# Varying an antibody Fv against HypA

The target was HypA from Pseudomonadota, a maturation factor that helps deliver nickel to hydrogenases. The site lay mainly along its β-strands, with a neighbouring helix at one side, and mixed charged side chains with hydrophobic patches and accessible backbone.

Target sequence: MSLTEGVVRILEDQAAEHGFTRVKTVWLEIGELSTVVPESMEFCFDAVARGNPLTEGAKLEIIRVPGTAWCMDCSKSVHVTSRVDLCPDCGGAKLAVTTGEEMRIKEMEVE

Starting Fv: VH: QITLKESGPTLVKPTQTLTLTCTFSGFKFRHHLGDSSWIRQPPGKALEWLALIYFDDDKKNNPSLKSRLTVTKDTSKNQVVLTMTNMDPVDTATYYCARDYDKDRKEYWGQGTLVTVSS VL: DIQMTQSPSSLSTSVGDRVTITCRASQGIKNFLAWYQQKPGKAPKLLIYEASKLASGVASRFSGSGSGTDFTFTISSLQPEDVATYFCQQKLNYPYTFGQGTKLEIK

Here is the predicted structure of the unmutated complex.
């Protein structure tokens, strides 16, 4: 069961709560440090959305969010592009990721 | 057109708690699940970012104000609420709420409300 | 916190002139920088996001460039309606700090 099925479930829950019947567009934030490939997410969403009256024909739009980590050697937050990056300022490896691993719905356009 | 409006007291005494409400209107079937921010601007000075609340209720606060700030939302009322404790005259500022809609590459800001902190 | 240093603090120039404002971050922020216009009594308006991309509905005379720590905002040909204060903001990590602003006036 994929992350895209989880997104559709959230859309269904929101439709039940707010009374809309069709989703036109979903804006999804995917962090730079997420293991999800955006193109794969788009493909899977199209497949999961077909045959569901709520989501048929809906567009998925992806927004990239920067990855940050706390560097213990520098005692500051730094930008990272992967979980295996070294600190760009000092080259240290003692990084604790703080943002950029999340996937979340930002906004949707509905009818 | 989506609009935002800040409401709450315009005068607060030192040590009191400020509560500001941001109300969203003009939203019909476009769901307003985007992140909501609070920003302030002291007269004649730079903007200061205060806090952010996400769709999933995750929150980020400005670390310099961390224990003083609480942000909550009520989606059924289209409202986001900022609470700021132990107000001081240096907190005198215009307070804005804002929402970011990256797809449209527009940010929606309220008109702001001036809060004066004095005896 | 990431400090944003903006210059000049004020600028007075003529209609039709090219305007340049700079913003420096205290550490690398890649391209996670926005530029705003704020007119008196109004909330800020987003002009540029991701250092160089034009926000929706913004005139093409506005542009931005730079990455890392040094950023430039440009108005190619100043118009009367561009009188405002301009701010940069880093968008890398909270707190999302702003520059002190540049007040732009017409001679």
């Amino acid at each position: 069961m994929s992350l895209t099925e989880g997104v559709v479930r959230i859309l269904e829950d929101q439709a039940a709560e707010h009374g809309f019947t069709r989703v036109k567009t979903v804006w999804l934030e995917i962090g730079e440090l997420s293991t999800v490939v955006p193109e794969s997410m788009e493909f899977c969403f199209d497949a999961v959305a077909r045959g569901n009256p709520l989501t048929e024909g809906a567009k998925l739009e992806i927004i990239r969010v920067p990855g940050t980590a706390w560097c213990m050697d520098c005692s500051k937050s730094v930008h990272v592009t992967s979980r295996v990056d070294l600190c760009p300022d000092c080259g240290g490896a003692k990084l604790a990721v703080t943002t950029g691993e999340e996937m979340r719905i930002k906004e949707m356009e509905v009818e | 057109q989506i609009t935002l409006k800040e409401s709450g007291p315009t005068l607060v005494k030192p040590t009191q708690t400020l509560t500001l409400t941001c109300t969203f209107s003009g939203f019909k079937f476009r769901h307003h699940l985007g992140d909501s921010s609070w920003i302030r601007q002291p007269p004649g000075k730079a903007l200061e970012w205060l806090a952010l609340i996400y769709f999933d209720d995750d929150k980020k606060n400005n670390p310099s104000l961390k224990s003083r700030l609480t942000v909550t939302k009520d989606t059924s009322k289209n409202q986001v609420v900022l609470t700021m404790t132990n107000m001081d005259p240096v907190d005198t500022a215009t307070y804005y709420c804002a929402r970011d809609y990256d797809k449209d590459r527009k940010e929606y800001w309220g008109q702001g409300t001036l809060v004066t902190v004095s005896s | 916190d990431i400090q944003m240093t903006q210059s000049p603090s004020s600028l007075s120039t003529s209609v039709g002139d090219r305007v340049t404002i700079t913003c420096r971050a205290s550490q690398g922020i890649k391209n996670f920088l926005a530029w705003y216009q704020q007119k008196p009594g109004k909330a800020p308006k987003l002009l540029i996001y991701e250092a160089s991309k034009l926000a929706s509905g913004v005139a093409s005379r506005f542009s931005g460039s730079g990455s890392g720590t040094d950023f430039t905002f440009t108005i190619s040909s100043l118009q009367p309606e561009d009188v405002a204060t301009y701010f940069c903001q880093q968008k890398l990590n909270y707190p999302y700090t702003f520059g002190q602003g540049t007040k732009l006036e017409i001679k």

All structures and binding effects here were predicted by computation, and none was measured experimentally. Numbering is sequential along each chain rather than by an antibody scheme. Binder residues are marked VH or VL, and unmarked residues belong to HypA.

## Round 1: VH Y54E

VH Tyr54, in CDR-H2, rested against Arg104. Compared with the starting design, which served as the first incumbent, the glutamate variant was predicted to be the weaker binder. It gave no reliable pose, so the cause was unclear, but offering the arginine another acid was evidently not enough.

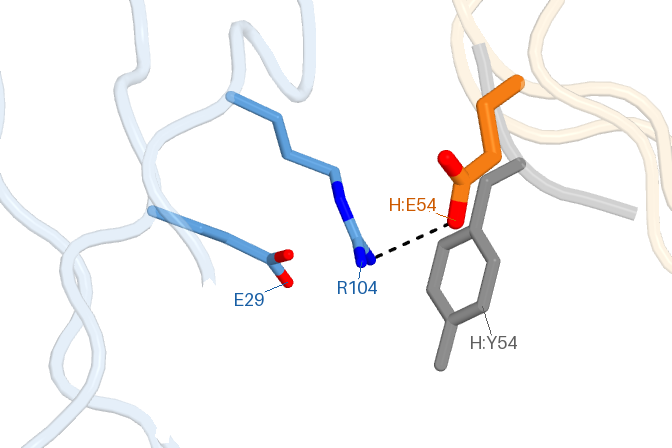
VH Y54E beside Glu29 and Arg104, with the old side chain gray, the new one orange and target residues blue. Dashes in these pictures mark polar contacts in a single prediction; the text follows the consensus of the predictions, so the two can differ.

## Round 2: VH F55W

VH Phe55, also in CDR-H2, lay against Ile10, Gln14 and Ile105. The computed effect of tryptophan was neutral for binding, and the incumbent stayed. The indole kept both isoleucine contacts and exchanged Gln14 for a hydrogen bond to the Ile105 backbone, apparently an even trade.

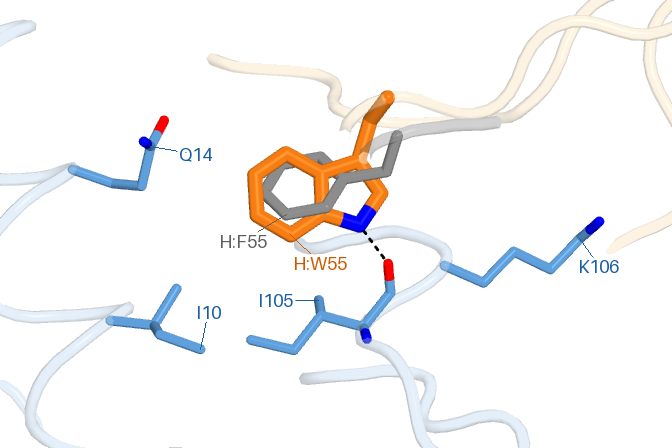
VH F55W with Ile10, Gln14, Ile105 and Lys106.

## Round 3: VH D56F and VL L92M

VH Asp56 in CDR-H2 formed a salt bridge with Arg104, while VL Leu92 in CDR-L3 touched Pro66, Thr68 and His79. With both replaced, the predicted interaction was weakened. The pose was too uncertain to interpret. Losing the salt bridge was a plausible cost, though the methionine may also have mattered.

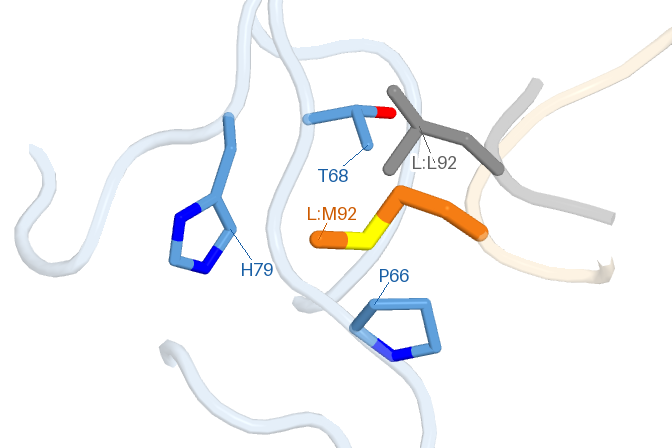
VL L92M with Pro66, Thr68 and His79.

## Round 4: VH K103R

VH Lys103, in CDR-H3, lay against Trp27 and Glu61. The arginine variant was modelled as neither stronger nor weaker, and was not kept. It retained only the Trp27 contact, suggesting that either long, basic side chain could serve.

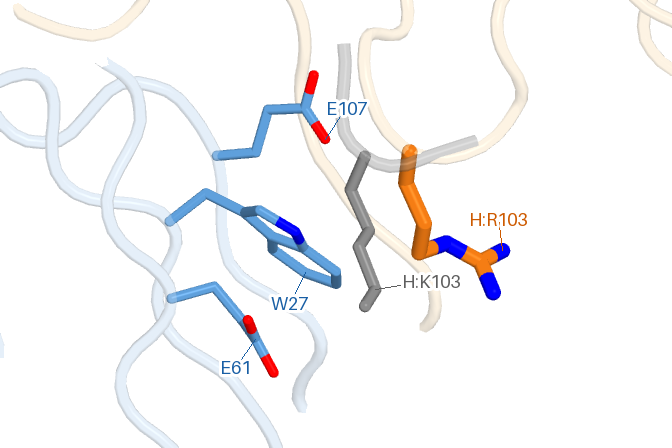
VH K103R with Trp27, Glu61 and Glu107.

## Round 5: VH Y54G and VH D102A

This round removed the VH Tyr54 ring from Arg104 and shortened VH Asp102, which touched Ile63 and Lys106 from CDR-H3. The predicted effect was strongly favorable for binding, and the variant became the incumbent.

The pose shifted. VH Gly54 only grazed Arg104, while VH Ala102 settled against Trp27 and made a backbone hydrogen bond to Glu107. VH His31 gained main-chain pairing with Val110, and VH His32 a hydrogen bond to Glu107, although VL contacts with Ser77 and His79 were lost. A methyl group probably suited the surroundings of Trp27 and Glu107 better than a carboxylate, and glycine may have allowed the Fv to reseat, but neither change was tested alone.

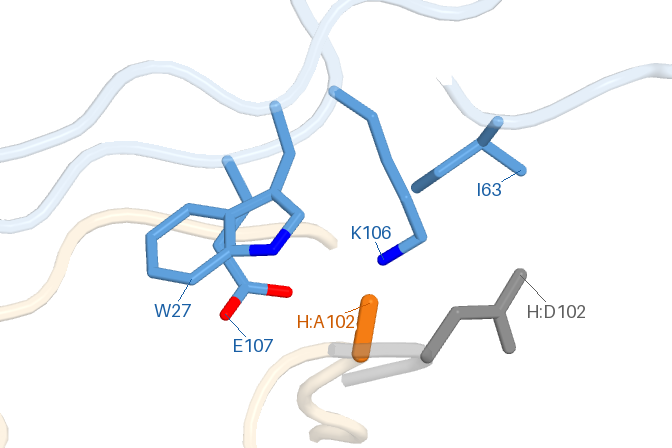
VH D102A with Trp27, Ile63, Lys106 and Glu107.

## Round 6: VH D35W and VL Q27S

VH Asp35 in CDR-H1 made salt bridges to Arg104 and Lys106, and VL Gln27 in CDR-L1 hydrogen-bonded to the Ser77 backbone. In this variant, the modelled interaction was greatly weakened.

VL Ser27 kept that bond and touched Lys76. VH Trp35 lay against both basic residues and bonded to the Lys106 backbone, but the charge pairing was gone, as was a salt bridge from VH Lys73 to Glu17. The bulky indole seemed the likelier cause, though the changes were not separated.

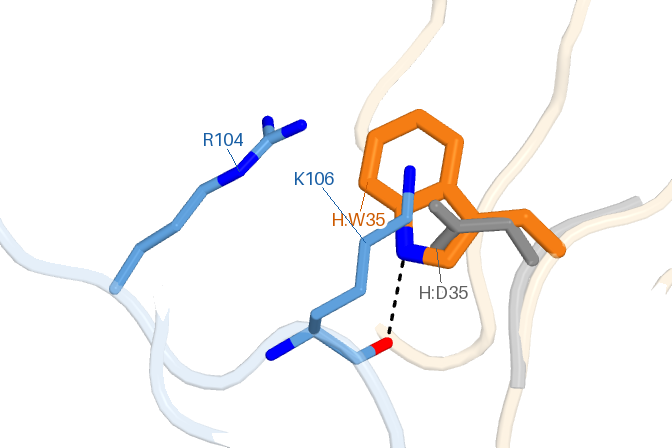
VH D35W with Arg104 and Lys106.

## Round 7: VH D35P

Here VH Asp35, the partner of Arg104 and Lys106, was changed alone. The proline variant was predicted to bind more weakly than the incumbent. Proline scarcely reached Lys106, and in the shifted pose VH Phe29 took over the Val110 pairing from VH His31. Lacking both a polar side chain and an amide hydrogen, proline presumably offered nothing in place of the salt bridges.

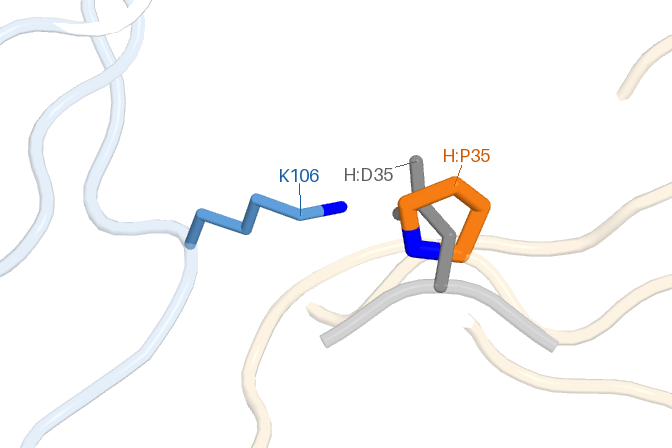
VH D35P near Lys106, with the old binder superposed on the new pose.

## Round 8: VH H32D and VH F55L

VH His32 in CDR-H1 hydrogen-bonded to Glu107, and VH Phe55 now contacted Gln14, Ile105, Glu107 and Met108. The computed effect of changing both was strongly unfavorable for binding.

VH Asp32 found no stable partner, VH Leu55 merely brushed Arg104 and Ile105, and CDR-H1 lost main-chain bonds to Met108 and Val110. Repulsion from Glu107 and the loss of aromatic packing could both have contributed.

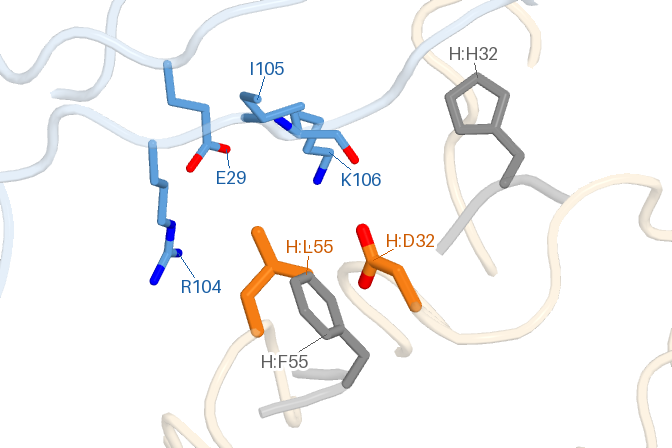
VH F55L and VH H32D with Glu29, Arg104, Ile105 and Lys106, the old binder overlaid on the new pose.

## Round 9: VH H31V and VH D35Y

In CDR-H1, VH His31 paired with the Val110 backbone and touched Glu111, while VH Asp35 still bridged Arg104 and Lys106. With these changes the predicted interaction was strengthened, giving a new incumbent.

The loop changed register as the pose shifted. VH Val31 paired with the Met108 backbone and packed against Met108 and Val110, leaving VH Phe29 to pair with Val110. VH Tyr35 hydrogen-bonded to Arg104, and VH His32 released Glu107. Valine's preference for extended strands may have helped, and the tyrosine hydroxyl may have partly replaced the salt bridges. The gain belonged to the pair.

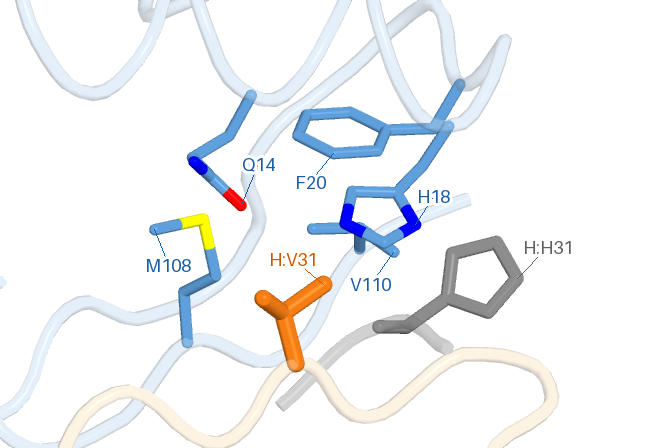
VH H31V with Gln14, His18, Phe20, Met108 and Val110, the old binder superposed on the new pose.

## Round 10: VH F29L and VH Y35F

Besides its backbone bond, VH Phe29 packed against Val110 and Glu111, while VH Tyr35 held Arg104. The doubly changed variant was predicted to be much the weaker binder.

The pose moved again, VH Leu29 had no lasting contact, and VH Val31 slipped from Met108 to pair with Val110. VH Phe35 touched Lys106 but had no hydroxyl for Arg104. Either change could have unsettled the register.

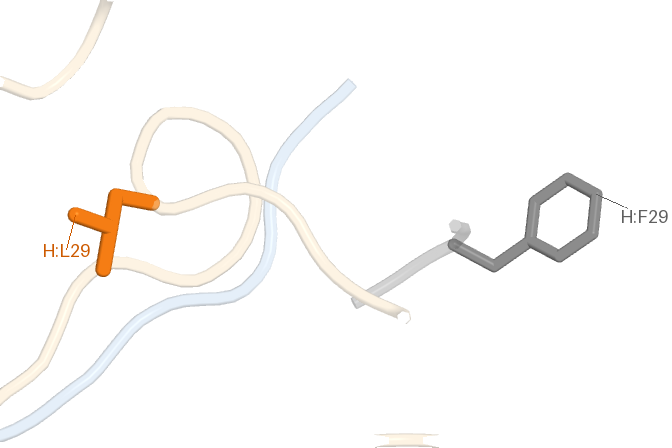
VH F29L, with the old binder overlaid on the new pose and no target residue near enough to draw.

## Round 11: VH A102I

VH Ala102 sat against Trp27 and Lys106, with a backbone hydrogen bond to Glu107. The modelled effect of isoleucine was unfavorable for binding. It kept those interactions and added packing against Ile63 and Glu107, so the contacts did not explain the loss. A larger, β-branched side chain may have fitted only with strain.

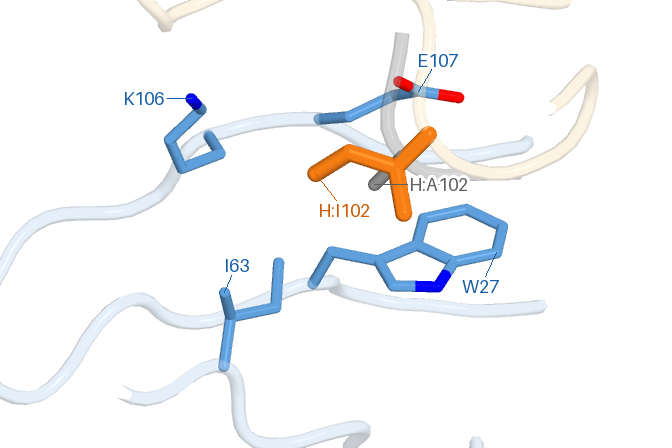
VH A102I with Trp27, Ile63, Lys106 and Glu107.

## Round 12: VL N93Y

In the incumbent, VL Asn93 of CDR-L3 touched Thr68 and again hydrogen-bonded to Ser77. With tyrosine, the predicted interaction was strengthened, and this variant became the incumbent.

VL Tyr93 spread across Thr68, Ser77 and Val78 and bonded to the His79 backbone, while VL Tyr94 gained contact with Thr98. Broader coverage of the strands, with a polar anchor, probably outweighed the His79 packing lost by VL Phe32 and VL Leu92.

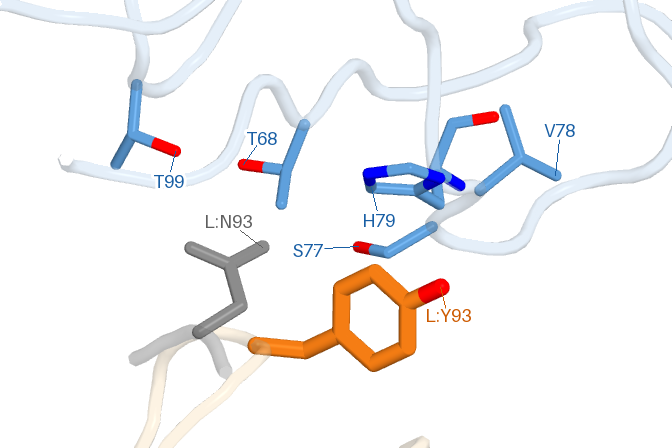
VL N93Y with Thr68, Ser77, Val78, His79 and Thr99.

## Round 13: VH F29I and VH A102S

VH Phe29 lay against Val110 and Glu111, and VH Ala102 against Trp27 and Lys106. Predicted binding was neither stronger nor weaker after these changes, so the incumbent stayed.

VH Ile29 lost the packing but held the Val110 backbone bond, suggesting that a ring was not essential there. VH Ser102 kept its Trp27 and Glu107 contacts and hydrogen-bonded to Lys106, consistent with room for a small residue. Opposing effects could also have cancelled.

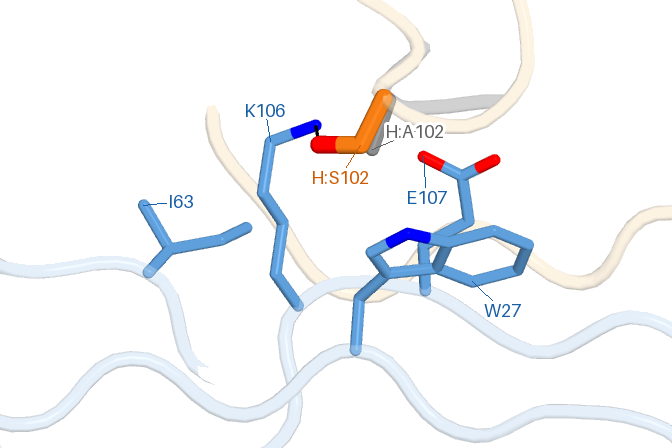
VH A102S with Trp27, Ile63, Lys106 and Glu107.

## Round 14: VH L33T and VH Y101R

VH Leu33 in CDR-H1 contacted Gln14 and Ile105 and paired with the Lys106 backbone, while VH Tyr101 in CDR-H3 rested on Glu107. The computed effect of replacing them was strongly unfavorable for binding.

Both new residues made only glancing contact, and arginine formed no salt bridge with Glu107 despite its charge. Backbone bonds from VH Val31 to Met108 and VH Lys103 to Glu107 also disappeared. One or both original side chains probably helped seat the loops.

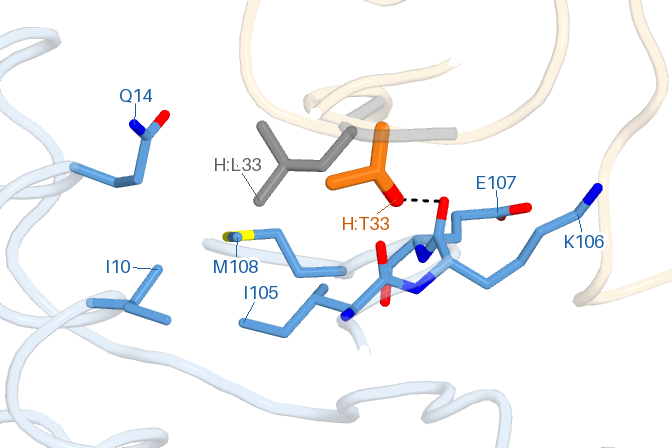
VH L33T with Ile10, Gln14 and Ile105 through Met108.

## Round 15: VH H32Y and VL Q27T

By now VH His32 only brushed Lys106, while VL Gln27 still bonded to the Ser77 backbone. In this variant the predicted interaction was preserved, and neither change was kept. VH Tyr32 skimmed Lys106 and Glu107, VL Thr27 made no persistent contact, and VH Val31 lost its Val110 packing. Both changed positions appeared peripheral in this pose.

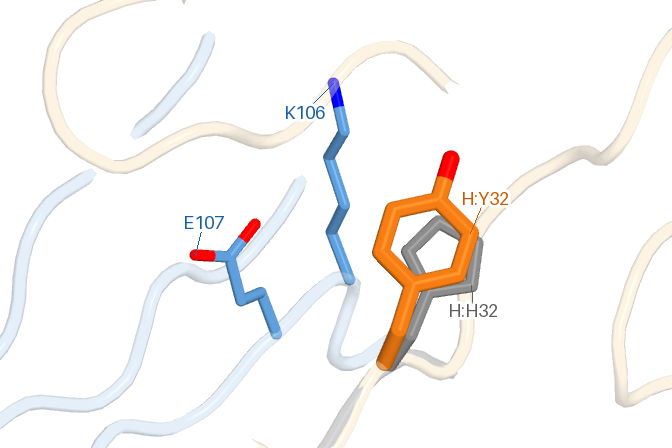
VH H32Y with Lys106 and Glu107.

## The final design: VH H31V, D35Y, Y54G and D102A with VL N93Y

The best design was the incumbent from round 12. It was predicted to bind far better than the start, with a confidently modelled interface.

Final Fv: VH: QITLKESGPTLVKPTQTLTLTCTFSGFKFRVHLGYSSWIRQPPGKALEWLALIGFDDDKKNNPSLKSRLTVTKDTSKNQVVLTMTNMDPVDTATYYCARDYAKDRKEYWGQGTLVTVSS VL: DIQMTQSPSSLSTSVGDRVTITCRASQGIKNFLAWYQQKPGKAPKLLIYEASKLASGVASRFSGSGSGTDFTFTISSLQPEDVATYFCQQKLYYPYTFGQGTKLEIK

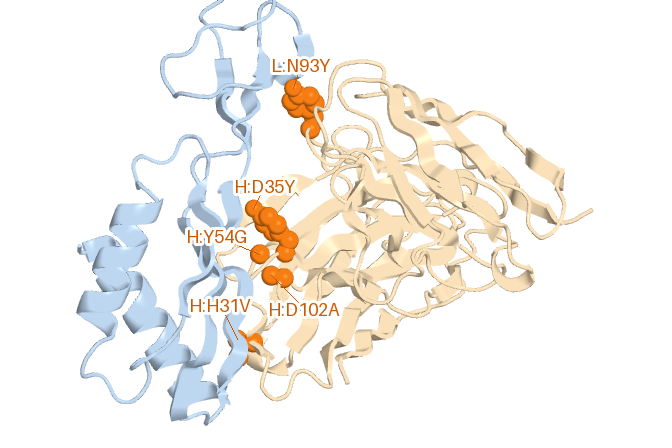
The whole final complex, with HypA pale blue, the Fv pale orange and side chains differing from the start as orange spheres.

## What HypA asked of a binder

The predictions favored CDR-H1 running along the target's C-terminal strand, pairing backbones at VH Phe29 with Val110, VH Val31 with Met108, and VH Leu33 and VH Gly34 with Lys106. Hydrophobic side chains at VH 29, 31 and 33 accompanied that pairing.

The strand's charges were met by polar partners. Arg104 took a hydrogen bond with VH Tyr35 and salt bridges with VH Asp56 and VH Asp58. Lys106 paired with VH Asp100, Glu107 with VH Arg30, and Glu109 with VH Lys103. The favored design also had glycine at VH 54, an aromatic at VH 101, a small residue at VH 102 beside Trp27, and tyrosine at VL 93, the only gain traced to a single change.

The predictions argued against glutamate at VH 54, proline at VH 35 and isoleucine at VH 102. Paired changes cast doubt, less specifically, on tryptophan or phenylalanine at VH 35, an acid at VH 32, smaller residues at VH 33 or 55, and removing VH Asp56 or VH Tyr101. Extra contacts or a nominally complementary charge did not ensure better predicted binding, and most of the largest losses came with disrupted backbone pairing.